Designing an antibody Fv against catfish CRADD

How does an antibody grip a surface rich in carboxylates and glutamine amides, with only scattered aromatic rings? Polar groups give up water when covered, so a binder must offer them replacement partners while still fitting closely. That is the problem at this largely helical site on death domain-containing protein CRADD isoform X3 from Ictalurus punctatus.

Target sequence: MEPKHRDLLRAQRLHLCEQLVVDETIVQYLYQEDILTEGQVEEIQSQKSNKNKTLLLLSILPNRGPNAFNVFVQSLEQDFPWIKEKLLLLADEDEQDGGRGTELSNTTGEQNSPSACFEATGVSFGDSV

Starting Fv: VH: QVQLVQSGAEVKKPGASVKVSCKASGYSFLRSFIHWVRQAPGQGLEYMGWILPKNGFTNYAQKFQGRVTMTRDTSISTVYMEVRRLRSDDTAVYYCATVYNSTQVWGQGTLVTVSS VL: DIVMTQSPSSLSASVGDRVTITCRASQNEKAYIHWYQHEPGKAPKLLIYANDYLAGGVTSRFSGSGSGTDFTLTISTLQPEDFATYYCLQQSSNLRTFGGGTKVDIK

This is the structural model for those sequences.
């Protein structure tokens, strides 16, 4: 994964923990496109909570090659188009601004606490179904 | 432009199987999930599952696991949904659906009637 | 499976009324609620996705709200074309489940 995309996912970590539901459509799309291995799919599926699935996915993706970010964004089109759109917009801003990562994160504060993902609430299925 | 066209209505006897087709056009068939939803007369909507056409991977709702099989033919951009060992409570309108450019596209529905 | 309790199961209302429909999840887990309008003989129509995002081409008199286990669809000013059955759909990491539906009838 390119450094600018690693920085972006790091900056968006709290937001993604609050917004993303890691369902099988994401996981199996990433597997189909060779971003996740079978073992990584099983590891994500074994997590007991969506928060832990999200954190684990975000820890794996940076190490999955140059296409990992773009394929992750593609996996969001079906169910999470507003998240896809935000990530693409922020990726373009980082290119224009020369990649000033951490100050461009939304102001969820300095997150040490996974509890920001806890209760934070379901928002949205994408446009599918 | 983008559309899903389903096969026509079917009448089946209990114990038989039905295979409904859903032909896609106007978008990237291989990378879009196709979902299946049904509605029995006088009942609510039921989610059945999905297929990812490129690799044929499927996910079924628990109620349908073991009786429903989804397949595809990528050469004609078509998915199939088969319900085996039909019962009278499988009488329903069956819909396929997908997402294209953040917009849902639904098939027209296929009525399957199971009667003796 | 997670049970989605949708209420009321039916209601009668007049054109111009404000209508509120609720869905409650049996568990407080991360999920999204989507709202559909369904008329007999037609495919379901997405109204609200992601609890509160308005779907493309849908009138702004529809709105969604809620968090945790309690979610609401509101029709601010009921119109003649809004007499239909409404469904919530819960999407979690493992499950997609429709609520039981709410039929909105003319009073």
């Amino acid at each position: 994964m390119e450094p600018k995309h690693r920085d972006l996912l790091r900056a968006q970590r709290l937001h993604l923990c609050e917004q993303l539901v890691v369902d099988e459509t994401i996981v199996q799309y990433l597997y189909q496109e060779d971003i996740l291995t079978e073992g990584q799919v099983e590891e994500i599926q074994s997590q007991k909570s969506n928060k832990n699935k999200t954190l684990l996915l975000l820890s794996i993706l940076p190490n999955r090659g140059p296409n990992a970010f773009n394929v992750f964004v593609q996996s969001l089109e079906q169910d999470f188009p507003w998240i896809k759109e935000k990530l693409l917009l922020l990726a373009d801003e980082d290119e224009q601004d020369g990649g000033r990562g951490t100050e461009l994160s939304n102001t969820t504060g300095e997150q040490n606490s996974p509890s920001a993902c806890f209760e934070a609430t379901g928002v949205s299925f994408g446009d599918s179904v | 432009q983008v559309q899903l066209v389903q096969s026509g209505a079917e009448v089946k006897k209990p114990g038989a199987s039905v295979k409904v087709s859903c032909k896609a056009s106007g978008y990237s068939f291989l990378r879009s999930f196709i979902h299946w939803v049904r509605q029995a007369p006088g009942q609510g909507l039921e989610y059945m599952g999905w297929i990812l056409p490129k690799n044929g991977f499927t996910n079924y709702a628990q109620k349908f696991q073991g009786r429903v099989t989804m397949t595809r033919d990528t050469s004609i951009s078509t998915v199939y949904m088969e319900v085996r060992r039909l019962r009278s409570d499988d009488t329903a309108v069956y819909y396929c659906a997908t997402v294209y450019n953040s917009t849902q596209v639904w098939g027209q529905g296929t009525l399957v009637t199971v009667s003796s | 499976d997670i049970v989605m309790t949708q209420s009321p199961s039916s209601l009668s209302a007049s054109v111009g009324d404000r209508v509120t429909i609720t869905c409650r999840a049996s568990q407080n887990e991360k999920a999204y609620i989507h709202w559909y309008q369904h008329e007999p003989g037609k495919a379901p129509k997405l109204l609200i996705y992601a609890n509160d995002y308005l779907a493309g081409g849908v009138t702004s008199r529809f709105s969604g709200s809620g968090s945790g286990t309690d979610f609401t669809l509101t029709i601010s000013t009921l119109q003649p074309e809004d007499f239909a059955t409404y469904y919530c759909l819960q999407q979690s990491s493992n499950l997609r489940t429709f609520g039981g539906g709410t039929k909105v009838d003319i009073k």

All structures and binding outcomes here are computed, not measured. Numbering runs sequentially along each chain, and antibody residues are marked heavy or light. Each variant is compared with the parent sequence, the best design up to that point.

Is the variant with heavy Trp50Phe, light Tyr32Glu and light Ala50Gly predicted to bind more tightly or more loosely than its parent?

Result: More loosely. Light Tyr32 hydrogen-bonds to the target's Gln19 backbone and lies against a patch including Val21, Phe80 and Trp82; glutamate keeps only Phe80 and Trp82. Light Gly50 scarcely reaches target Trp82, and heavy Phe50 loses target Gln28. Shrinking all three side chains probably sacrifices useful packing.

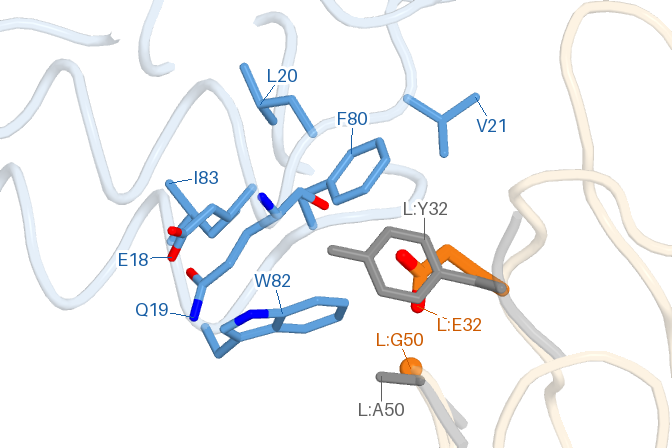
Light Tyr32Glu and Ala50Gly near target Gln19, Phe80 and Trp82, with old side chains gray, new ones orange and target residues blue. Here and below, any dashes link polar atoms that lie close in one sampled model; the description keeps to bonds found in a majority of the models.

Do heavy Phe33His and Val99Thr push predicted affinity up or down?

Result: Up, and both are carried forward. Heavy Phe33 only packs, whereas histidine retains a ring and hydrogen-bonds to target Gln78 and the Thr25 backbone. Heavy Thr99 stays against Gln78, and heavy Thr98 gains a hydrogen bond to it. Satisfying these polar groups seems to outweigh losses elsewhere, including heavy Arg31's salt bridge to target Glu33.

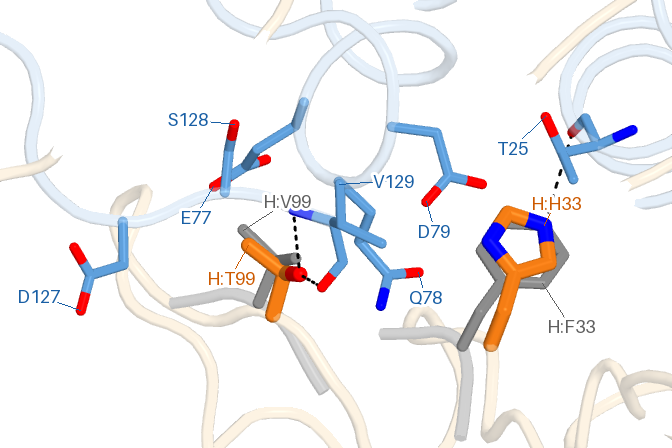
Heavy Phe33His and Val99Thr near target Thr25 and Gln78.

Do heavy Arg31Leu and light Tyr49Arg damage predicted binding?

Result: They do; the parent stays. Leucine cannot make heavy Arg31's hydrogen bonds to target Tyr29 and Gln74. Light Arg49 keeps the tyrosine's contact with target Trp82 and adds Pro81, but the pose shifts and heavy His33 loses its bonds to target Gln78. Either mutation could be responsible.

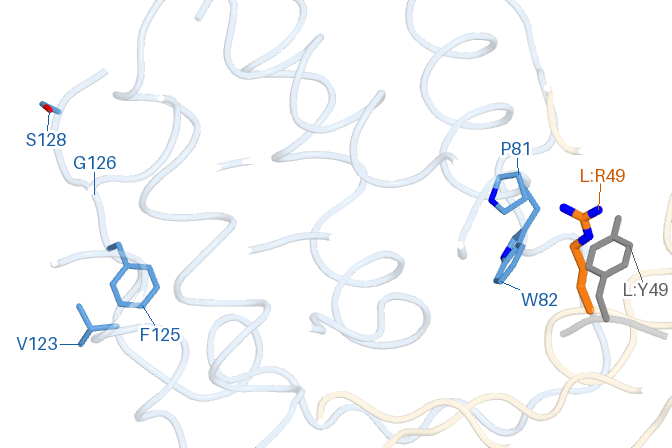
Light Tyr49Arg near target Pro81 and Trp82.

Is the variant with light Tyr49Leu and Ala55Lys a predicted improvement?

Result: No, a step backward. Light Leu49 rests against target Pro81 and Trp82, while light position 55 makes no lasting contact before or after. Leucine may be a poorer partner for tryptophan than an aromatic ring is, and heavy Arg31 and Thr98 also lose hydrogen bonds as the complex rearranges.

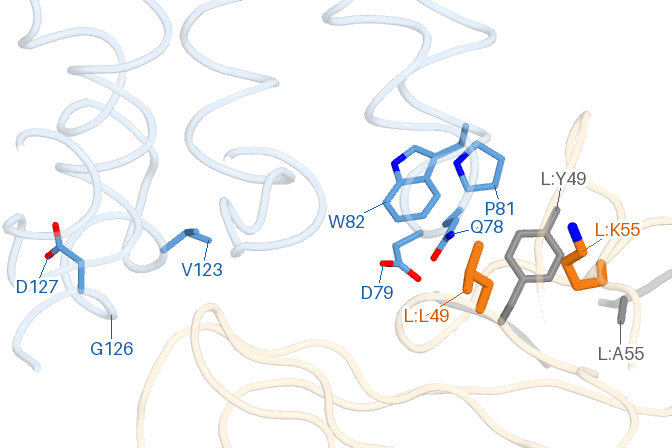
Light Tyr49Leu and Ala55Lys, with target Pro81 and Trp82.

Statement: heavy Leu52Gln with light Tyr49Met and Ser93Tyr would impair recognition in the model. True?

Result: True, and severely. Heavy Leu52 packs against target Gln28 and Gln32, but glutamine only grazes Gln32, and heavy Trp50 loses target Glu24 and Thr25. Light Met49 still meets target Trp82, and light Tyr93 fills out a marginal contact with target Val21 and Asp23. Lost heavy-chain packing is a plausible cause, though not an isolated one.

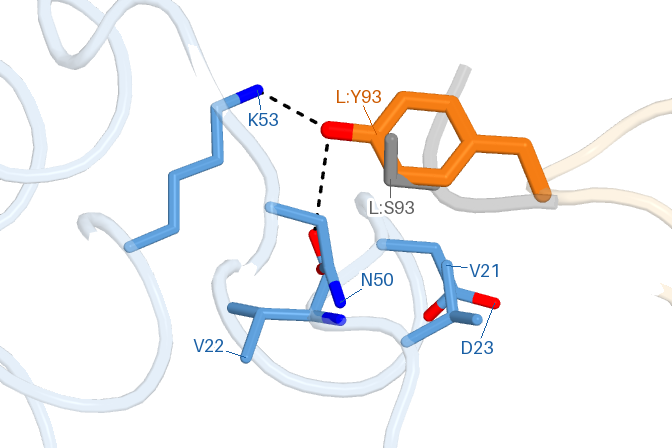
Light Ser93Tyr near target Val21 and Asp23.

Would heavy Thr98Ile with light Tyr49Leu make a stronger or a weaker predicted binder?

Result: Weaker, it seems. Isoleucine lacks the hydroxyl that links heavy Thr98 to target Gln78. Light Leu49 touches target Pro81 in place of Trp82, and light His34 loses Trp82 too. Either change could account for the decline.

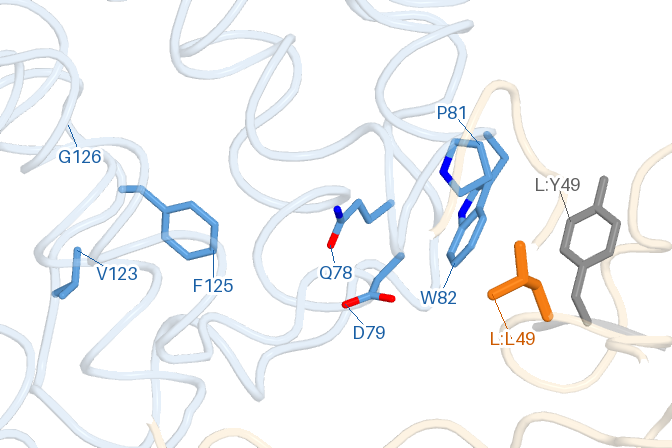
Light Tyr49Leu near target Pro81 and Trp82.

Is the variant with heavy Asn55Thr, heavy Phe57Tyr and light Arg96Lys expected to bind more tightly or more loosely?

Result: More tightly, and all three join the parent sequence. Heavy Tyr57 preserves the ring contact with target Gln28 and adds a hydrogen bond to Glu24. Heavy Thr55 settles against target Gln32, which asparagine only brushes. Light Lys96 keeps the salt bridge to target Asp79 but gives up the one to Asp23. Meanwhile, heavy Arg31 regains target Glu33, and heavy His35 replaces His33 in bonding to target Gln78. The credit cannot be divided.

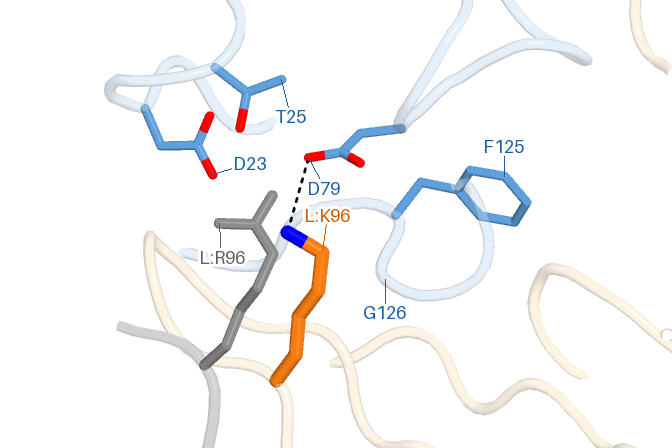
Light Arg96Lys near target Asp23 and Asp79.

Does light Ala31Met move predicted affinity up or down?

Result: Neither, it seems, so the parent stays. The alanine only skims target Thr121 and Val123, and methionine finds no stable partner. Some polar contacts disappear elsewhere, with little apparent cost.

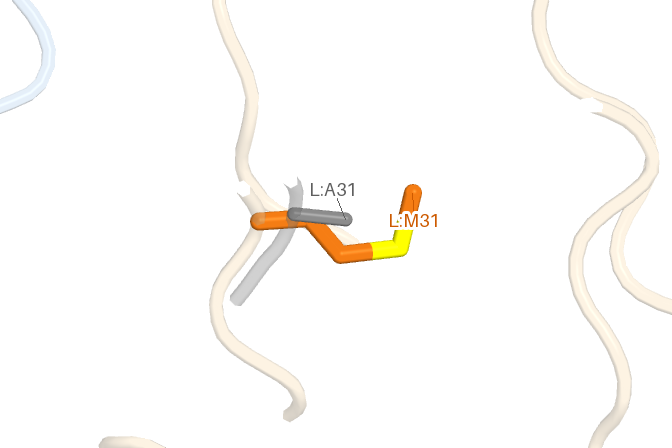
Light Ala31Met, with the old binder overlaid on the new pose and no target residue close enough to draw.

Does heavy Lys54Gly damage predicted binding?

Result: It doesn't; binding improves, and the glycine is kept. Lysine packs against target Gln32 and forms a salt bridge with Glu33. With it gone, heavy Gly54 and Thr55 both make backbone hydrogen bonds to Gln32. Glycine's conformational freedom may let the loop fit better, which here seems worth more than the charge pair.

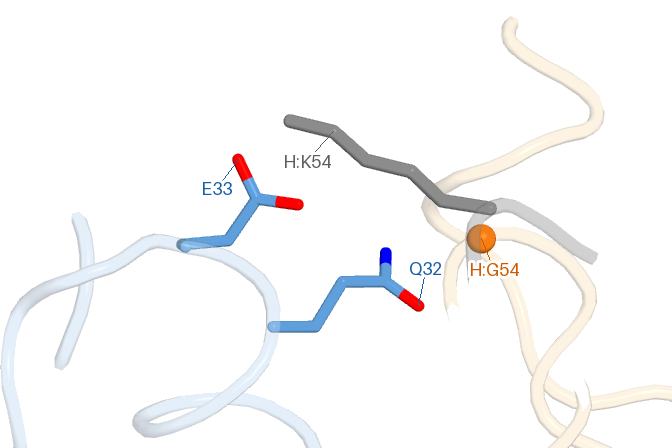
Heavy Lys54Gly near target Gln32 and Glu33.

Is light Tyr53Thr a predicted improvement on the parent?

Result: No, roughly equal, and it is not adopted. Light Tyr53 touches target Trp82 in the starting design, but in this parent it has no persistent contact. Threonine has none either, so little is apparently at stake.

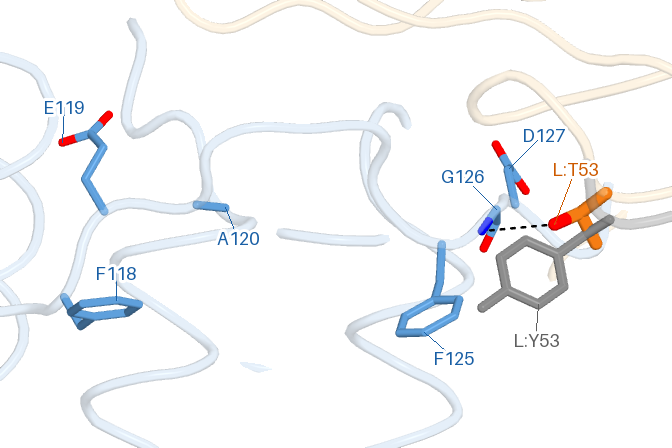
Light Tyr53Thr, with target Phe118, Glu119 and Phe125.

Statement: heavy Pro53Arg and Tyr57Met would impair modelled recognition. True?

Result: True. Heavy Met57 keeps target Gln28 but loses the tyrosine's hydrogen bond to Glu24. Heavy position 53 hardly touches target Gln32 with either residue, though removing proline could reshape the loop. Both effects may contribute.

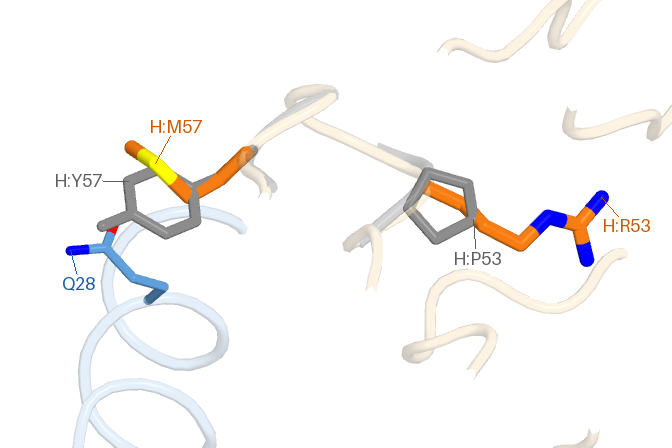
Heavy Tyr57Met and Pro53Arg with target Gln28, the old binder overlaid on the new pose.

Would heavy Arg31Thr, Thr98Arg and Thr99Phe make a stronger or a weaker candidate in the predictions?

Result: Much weaker. Heavy Thr31 loses arginine's salt bridge to target Glu33 and its packing on Tyr29. Heavy Phe99 gives up threonine's close fit against target Glu77 and Gln78, including a backbone hydrogen bond. Heavy position 98 remains marginal even as arginine. Shortening one contact residue while crowding another loop probably spoils the fit.

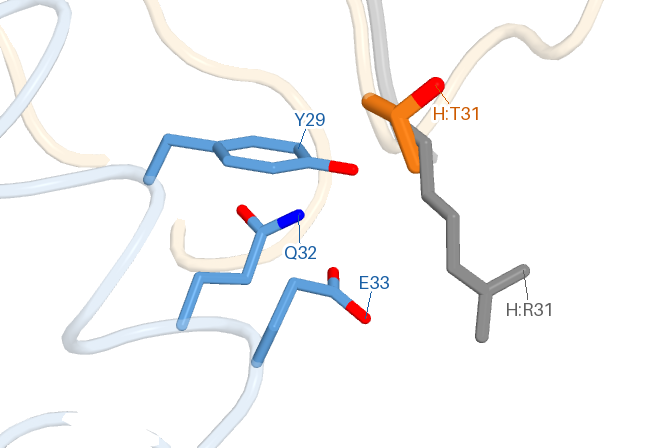
Heavy Arg31Thr near target Tyr29, Gln32 and Glu33.

Is heavy His33Thr predicted to tighten or loosen binding?

Result: Loosen it. Histidine hydrogen-bonds to the target's Thr25 backbone and packs against Thr25, Tyr29 and Gln78; threonine retains only Gln78. Polarity alone appears insufficient without the ring's reach.

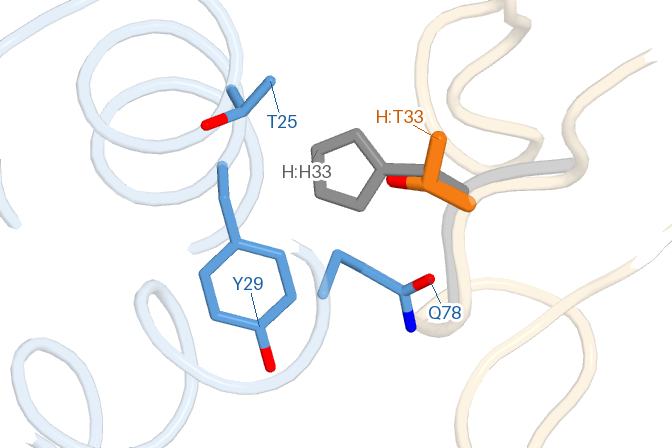
Heavy His33Thr near target Thr25, Tyr29 and Gln78.

Does heavy Thr98Gly push computed affinity up or down?

Result: Down. Both residues only graze target Gln78 here, so direct contacts do not explain it. Heavy Ser32 and His35, however, lose their hydrogen bonds to Gln78, suggesting that threonine helps hold the surrounding structure in place.

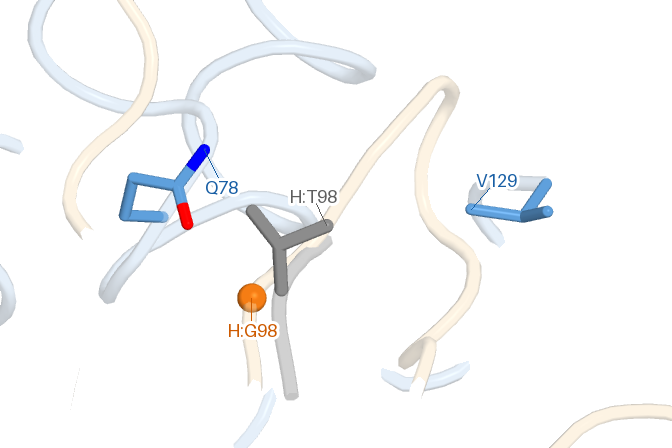
Heavy Thr98Gly, with target Gln78 and Val129.

The best design overall carries heavy Phe33His, Lys54Gly, Asn55Thr, Phe57Tyr and Val99Thr, plus light Arg96Lys. It is predicted to bind far better than the start, with a confidently modelled interface.

Final Fv: VH: QVQLVQSGAEVKKPGASVKVSCKASGYSFLRSHIHWVRQAPGQGLEYMGWILPGTGYTNYAQKFQGRVTMTRDTSISTVYMEVRRLRSDDTAVYYCATTYNSTQVWGQGTLVTVSS VL: DIVMTQSPSSLSASVGDRVTITCRASQNEKAYIHWYQHEPGKAPKLLIYANDYLAGGVTSRFSGSGSGTDFTLTISTLQPEDFATYYCLQQSSNLKTFGGGTKVDIK

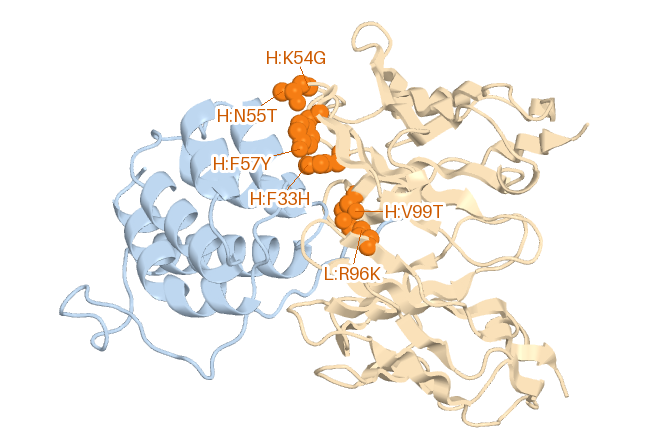
The final complex, with the target pale blue, the binder pale orange and side chains that differ from the start as orange spheres.

What does this target want from a binder? Around target Thr25 and Gln78, the predictions favor a polar ring at heavy 33, compact threonines at heavy 98 and 99, and hydrogen bonds from heavy Ser32 and His35. Along target Glu24, Gln28 and Gln32, they favor packing from heavy Trp50 and Leu52, a hydroxyl-bearing ring at heavy 57, and backbone bonding from heavy Gly54 and Thr55.

They also favor covering target Trp82 with light Tyr32, His34, Tyr49 and Ala50, and pairing heavy Arg31 with target Glu33 and light Lys96 with target Asp79. Many of these preferences rest on combined mutations or modelled contacts alone; only heavy 33, 54 and 98 are supported by single changes. Light 31 and 53 appear tolerant.

The predictions disfavor shrinking the contact rings and crowding heavy 98 and 99, and every variant replacing light Tyr49 fares worse, although each has other mutations. Nor do they reward every salt bridge on this acidic surface: at heavy 54, they favor a backbone hydrogen bond over one.